Engineer: The target is the mobilization protein MobC from Gammaproteobacteria: MNVKDIEYLRQLVNRFSGFNSPTDTQKLLIALGNKKDRTAEDDKKVSILLKAEKKAEELHTARQKARDLVGAEKQAARKLETRKKVIWGSALKTASISNPKIAQLMRKLYDEGYVSDKDKDAVKGDYEAIPSSSIP

The starting design is a 94-residue minibinder: SDDEKESVKEDIKETVEKLEELLKEEEKKATNEDQKESIKLAKKIVKAAKKLDLKKGKKYFKKLEKFKYQARDEGRMDIYLDSRELVKLLEELQ

Predicted starting complex, target first:
């Protein structure tokens, strides 16, 4: 076995030896790694198991990166949706200052329950500043 | 934002369901009392997150992180990844 494989085997044996319930594969690696005089057949077994462990680590890393990417995309989509609501809400409020029909629309949205009960207090001042109706 | 929090809560429910299924399979295979007790604790943590009980969720948040790292260190990759996702979602909900 080359120096890199010997060091990797030592690292895995140290890690797996700390497990409460190692798998059968991990138990075999521990046993082979602690063996003082490995045969050529033992070294073949170690090589197979180290290659399998390396690929499992690569798969694990790739799966973690994919989940992080999907999570970041979901988070970005949530923030964009919130920003869109702020943009449209801001535009509506700005237009209501100079457009009485839009101002009455805002009052109607409040009256018809489109503003949740928990949010009504936050916008009540804006609502009360809009005339109920000046048109007979 | 309340809409962001509701979307996060939906993702939490989905992740909790995956974890519950994985823990159910592990419970069938548990062979010693330490494994059984660890699985019982994990099920309590996951059940608290499923109900979106913020008080119990915060109480068990540190225990969930410990369970996540134990799963990683034991090579239980699916449980680790789902637990890790649950931790991140609970942090986002804060």

How does it sit?

Analyst: Mainly on two helices. Acidic side chains around helix 1 meet the target's Lys74, Arg78, Lys85 and Lys118, while helix 4 lies along its His60, Arg63, Gln64, Arg67 and Asp68. Every structure and outcome here is a computer prediction, not a measurement.

Engineer: In helix 4, Arg84 and Lys88 form salt bridges with the target's Asp68, and Arg84 also rests on Gln64. Does Arg84Lys with Lys88Arg weaken or strengthen the grip?

Analyst: It greatly weakens the predicted grip, and no reliable pose emerges. Both charges are preserved, so side-chain shape may matter, but neither replacement can be singled out.

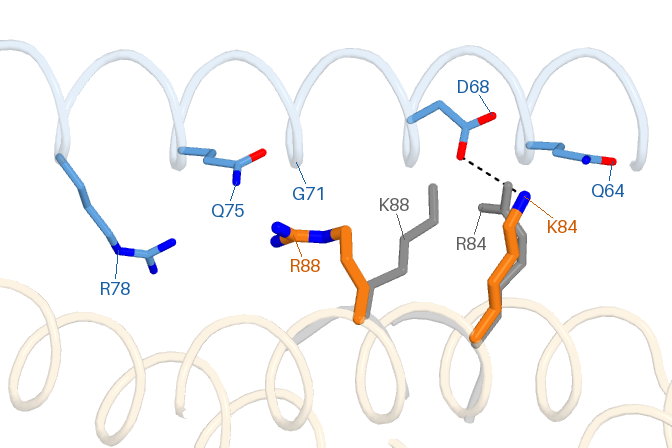
Arg84Lys and Lys88Arg near the target's Gln64 and Asp68, with old side chains gray, new ones orange and target residues blue. Throughout, dashed lines are the polar contacts of just the one model drawn; the text counts only contacts that most of the models share.

Engineer: Met77, in helix 4, lies against the target's His60 and Arg63. How does Met77Ala compare with the baseline?

Analyst: It probably outperforms it, and becomes the new baseline. Alanine only grazes those residues, and the pose shifts: the binder's Asn32 and Asp34 reach the target loop at Ser21 and Asn20, while Lys88 loses its bridge. Removing bulk may let the binder settle better.

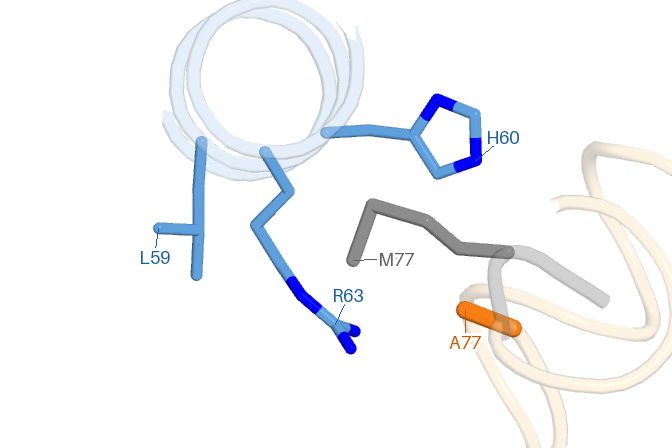
Met77Ala beside the target's Leu59, His60 and Arg63.

Engineer: Asp2, in helix 1, pairs with the target's Lys118. Is the Asp2Gln variant better, worse or the same?

Analyst: Worse, by prediction. Neutral glutamine finds no lasting partner, and the new loop contacts disappear too. The negative charge probably helps anchor this end.

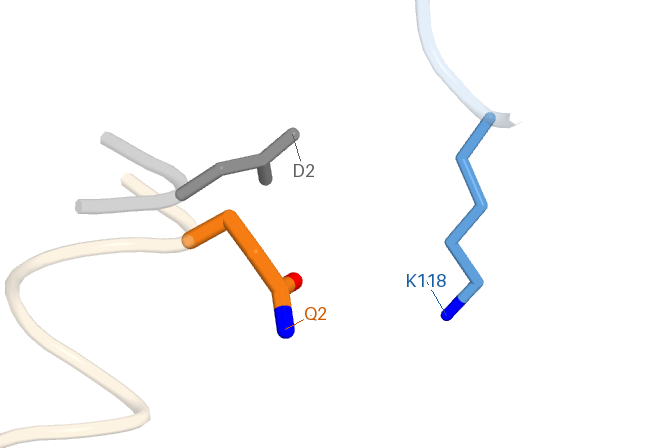
Asp2Gln near the target's Lys118.

Engineer: Glu4, in helix 1, touches the target's Arg78 and hydrogen-bonds to Thr82. Tyr69, in helix 3, rests on its Arg15. What's the verdict on Glu4Asp with Tyr69Arg?

Analyst: Unfavourable, with much weaker predicted binding. Asp4 keeps the hydrogen bond but leaves Arg78, and Arg69 puts a positive charge beside Arg15. Shorter reach and repulsion could both contribute.

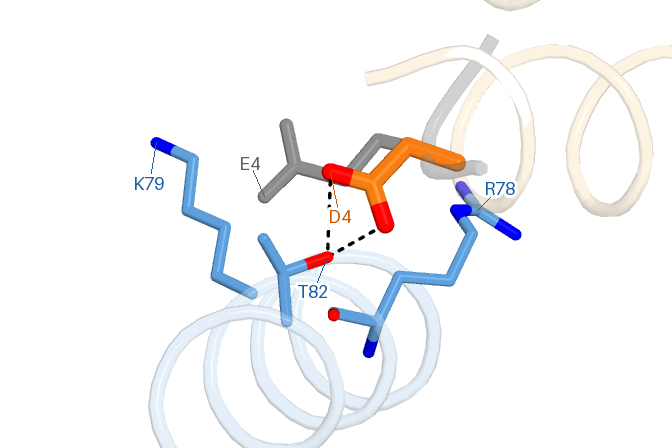
Glu4Asp by the target's Arg78, Lys79 and Thr82.

Engineer: Val8, in helix 1, also sits against the target's Arg78. Good or bad for binding: Val8Ile?

Analyst: Neither, as modelled, so valine stays. Isoleucine makes the same contact, and its extra carbon seems to add nothing.

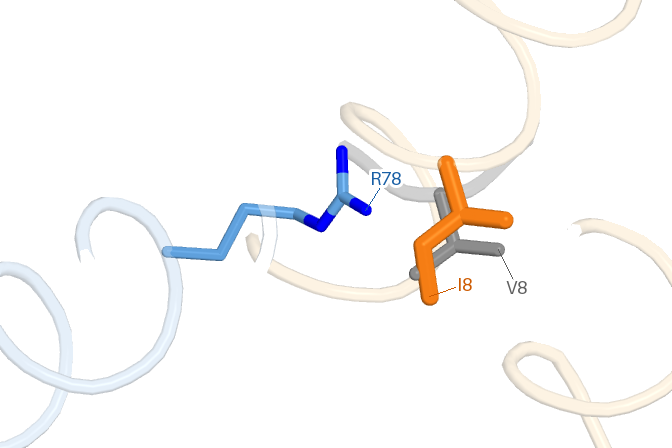
Val8Ile against the target's Arg78.

Engineer: Asp3, in helix 1, forms a salt bridge with the target's Lys85. How does Asp3Ala stack up?

Analyst: Roughly level in predicted binding, so the baseline stands. Alanine hardly reaches Lys85, which suggests that this bridge contributes little.

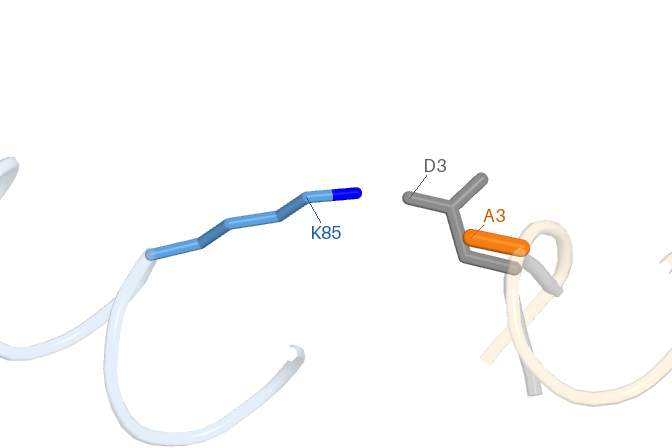
Asp3Ala near the target's Lys85.

Engineer: In helix 4, Leu81 nestles against the target's Arg63, Gln64 and Arg67, and Glu85 pairs with Arg67. Does Leu81Phe with Glu85Gln loosen or tighten the grip?

Analyst: It tightens the predicted grip, and both replacements are carried forward. Phe81 keeps leucine's contacts and adds His60, while Gln85 gives up the bridge. The broader ring plausibly covers this patch better, though the two effects cannot be separated.

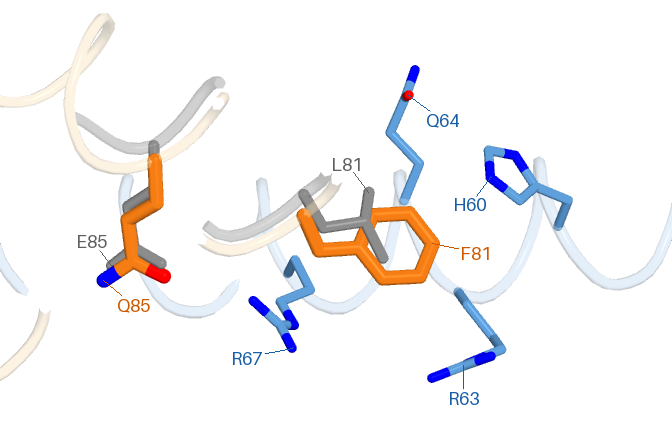
Leu81Phe and Glu85Gln along the target's His60, Arg63, Gln64 and Arg67.

Engineer: Glu4 still touches the target's Arg78 and Thr82. How does Glu4Asp alone compare with this baseline?

Analyst: It probably underperforms. Asp4 holds both contacts here, but the binder's Ser1 loses its hydrogen bond to Thr82, as in the earlier double variant. Glutamate's length may set the spacing this end needs.

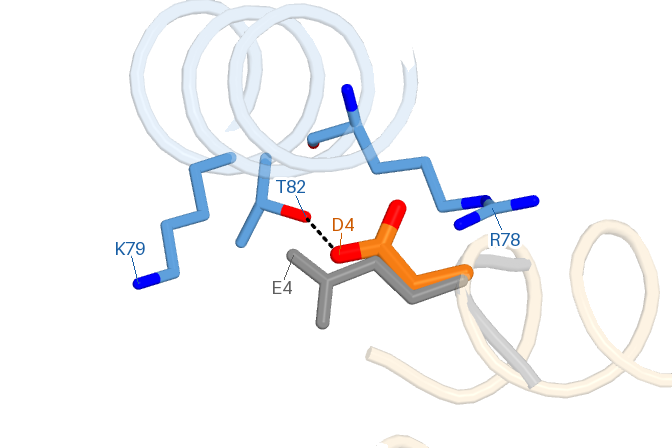
Glu4Asp with the target's Arg78, Lys79 and Thr82.

Engineer: The binder's Lys68, in helix 3, only brushes the target's Glu57 and His60. Is Lys68Arg better, worse or the same?

Analyst: Better in the prediction, making it the baseline. Arginine forms a salt bridge with Glu57 and both hydrogen-bonds to and lies against His60. Its longer reach and flat, charged tip probably let it engage both.

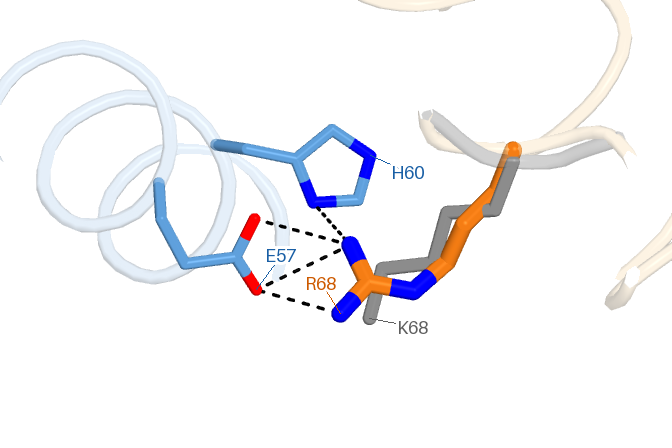
Lys68Arg facing the target's Glu57 and His60.

Engineer: Ser7, in helix 1, hydrogen-bonds to the target's Arg78. What's the verdict on Ser7Asp?

Analyst: Neutral: predicted binding is about the same, and serine stays. A salt bridge replaces the hydrogen bond, perhaps adding little because Arg78 already has acidic partners.

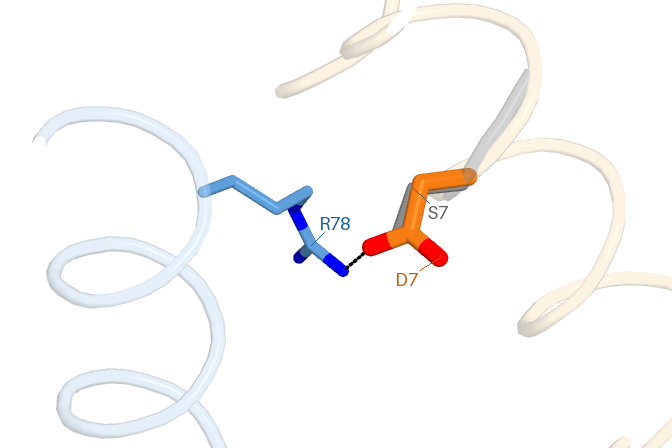
Ser7Asp beside the target's Arg78.

Engineer: Ala77, in helix 4, makes only glancing contact with the target's Arg63. Good or bad: Ala77Leu?

Analyst: Bad for predicted binding. Leucine merely skims His60 and Arg63. Although some polar contacts appear elsewhere, the binder's Tyr69 leaves Phe16 and Phe19, and its Arg72 leaves His60. Like methionine, leucine may be too bulky for the best seating.

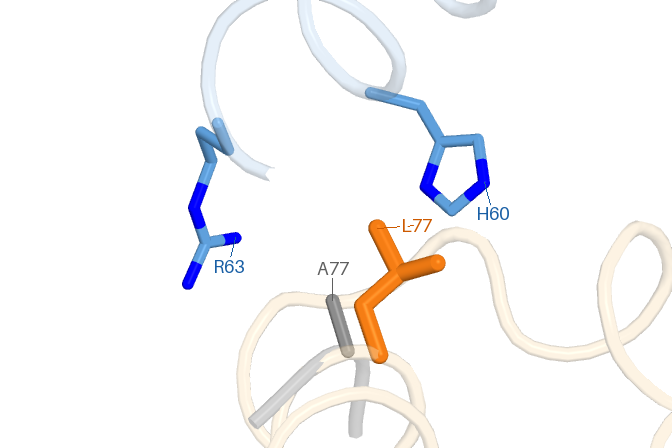
Ala77Leu near the target's His60 and Arg63.

Engineer: Asp82, in helix 4, pairs with the target's Arg67. How does Asp82Tyr stack up?

Analyst: Far behind in predicted binding, with no dependable pose. Tyrosine removes the charge and adds a large ring, and either could upset the fit.

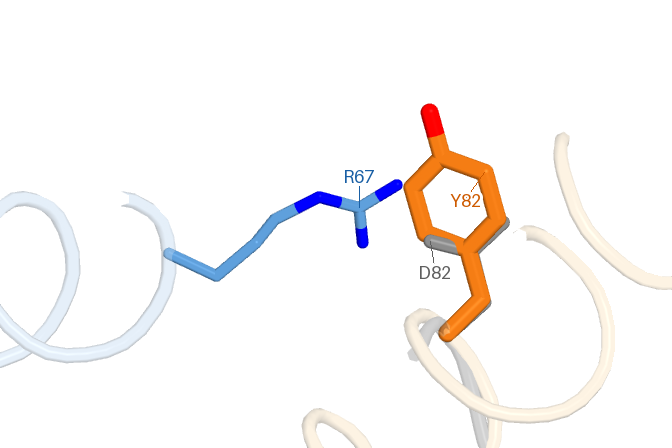
Asp82Tyr laid onto the earlier design's pose, beside the target's Arg67.

Engineer: In helix 3, Gln70 touches the target's Phe19 and hydrogen-bonds to the Ser21 backbone, while Glu74 rests on Thr23. Does Gln70Pro with Glu74Asp weaken or strengthen the grip?

Analyst: It weakens the modelled grip. Pro70 keeps Phe19 but loses the hydrogen bond, and Asp74 has no stable contact. Proline may also distort the helix, though neither replacement is isolated.

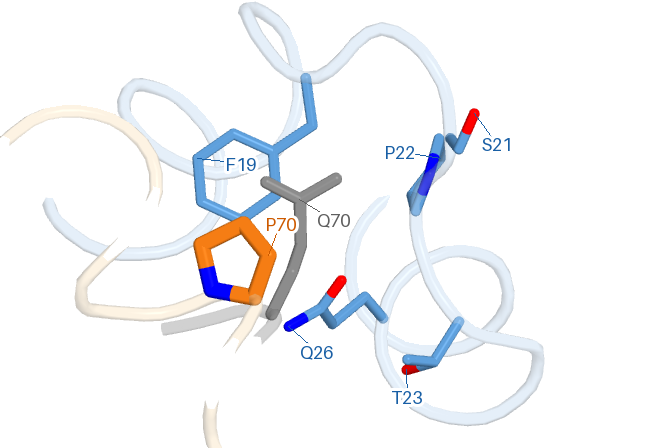
Gln70Pro by the target's Phe19, Ser21, Pro22, Thr23 and Gln26.

Engineer: Arg84 still touches the target's Gln64 and bridges to its Asp68. How does Arg84Asn compare with the baseline?

Analyst: It probably matches it, so arginine remains. Asn84 hydrogen-bonds to Gln64, the binder's Gln85 bonds to Arg67, and Lys88 takes over the Asp68 bridge. These contacts may make up the loss.

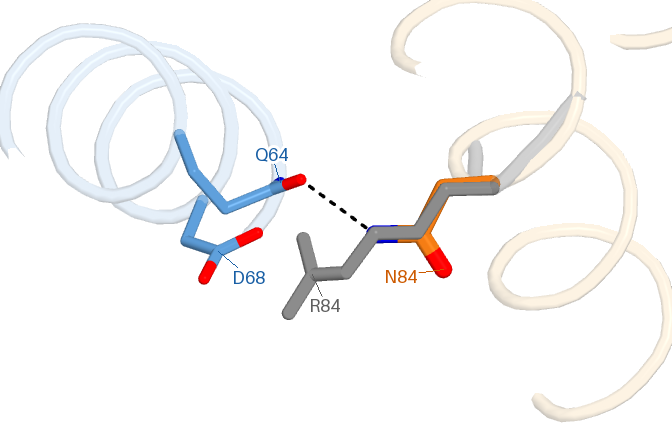
Arg84Asn near the target's Gln64 and Asp68.

Engineer: Asp78, in helix 4, bridges to the target's Arg63 and Arg67. Is Asp78Gln better, worse or the same?

Analyst: About the same, as computed, so the baseline holds. Glutamine hydrogen-bonds to Arg67, and a neutral polar group apparently suffices here.

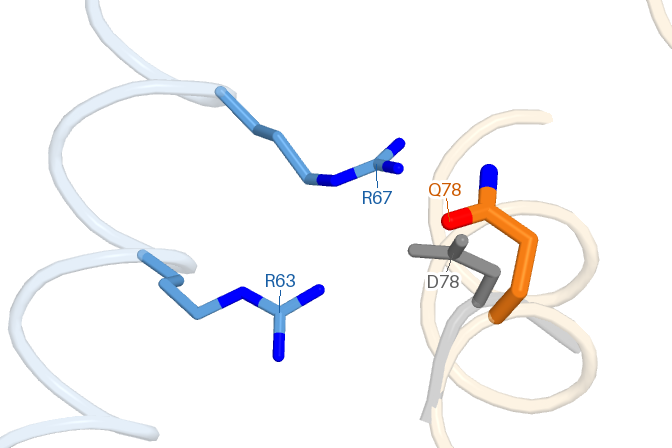
Asp78Gln beside the target's Arg63 and Arg67.

Engineer: The binder's Arg68 engages the target's Glu57 and His60, and Arg84 its Gln64 and Asp68. What's the verdict on Arg68Gln with Arg84Tyr?

Analyst: Unfavourable, with weaker predicted binding. Gln68 keeps His60 but loses the Glu57 bridge. Tyr84 touches both old partners, trading its bridge for a hydrogen bond, and the binder's Tyr69 slips off Phe16 and Phe19. Since position 84 tolerates neutral asparagine, the lost Glu57 bridge is a suspect, but tyrosine's bulk could also be responsible.

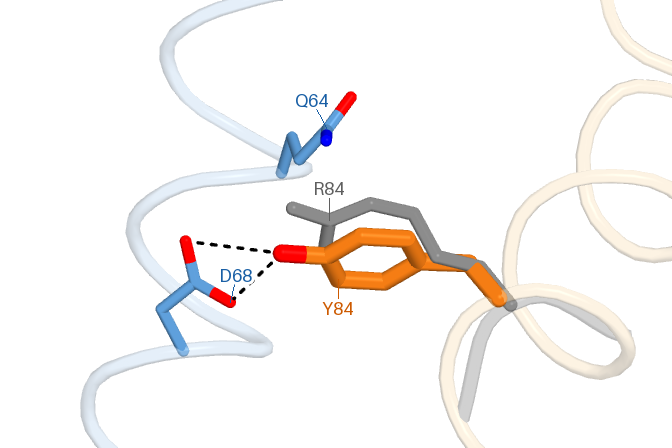
Arg84Tyr against the target's Gln64 and Asp68.

Engineer: Asp73, in helix 3, sits near the target's Glu53, which is also negative. Good or bad: Asp73Arg?

Analyst: Bad, according to the prediction. Arginine makes no bridge with Glu53 and only grazes Thr23 and Thr25, while the binder's Glu74 loses Thr23. The contacts don't fully explain why removing a like-charge pair fails to help.

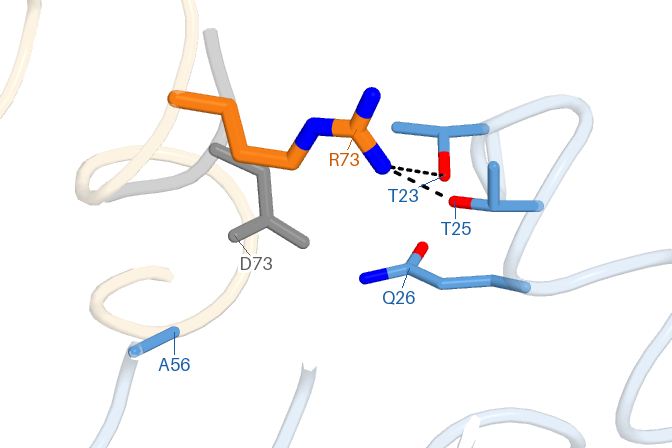
Asp73Arg near the target's Thr23, Thr25, Gln26 and Ala56.

Engineer: Which design comes out best overall?

Analyst: The one carrying Lys68Arg, Met77Ala, Leu81Phe and Glu85Gln, with a confidently modelled interface and far better predicted binding than the start: SDDEKESVKEDIKETVEKLEELLKEEEKKATNEDQKESIKLAKKIVKAAKKLDLKKGKKYFKKLEKFRYQARDEGRADIYFDSRQLVKLLEELQ

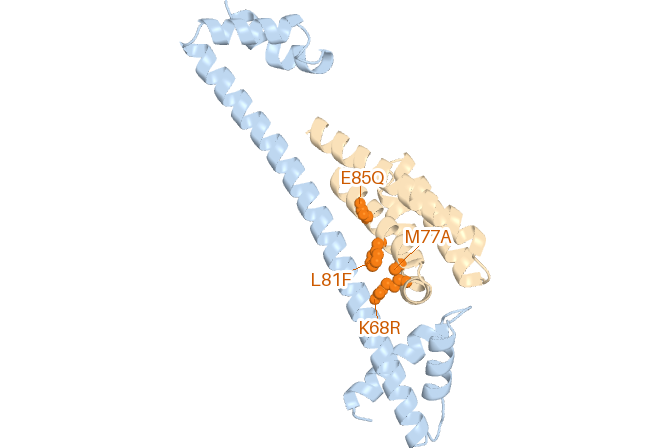
The final complex, with the target pale blue, the binder pale orange and side chains that differ from the start as orange spheres.

Engineer: So what does this target want from a binder?

Analyst: At the centre, the predictions favor arginine at binder position 68 for the target's Glu57 and His60, a small residue at 77, and aspartate at 82 facing Arg67. They also favor phenylalanine at 81 across the His60 to Arg67 patch, seen only together with glutamine at 85.

In helix 1, they favor aspartate at 2 for the target's Lys118 and glutamate at 4 for its Arg78 and Thr82. The binder's Tyr69 and Gln70 cover the target's Phe19 region and look worth keeping, though each changes only in a double variant. Binder positions 3, 7, 8, 78 and 84 each tolerate an alternative, so not every salt bridge is needed.

The predictions argue against bulk at 77, tyrosine at 82, arginine at 73, neutralizing Asp2 and shortening Glu4. On the evidence of paired replacements, they also discourage arginine at 69, proline at 70, and exchanging the arginine and lysine at 84 and 88.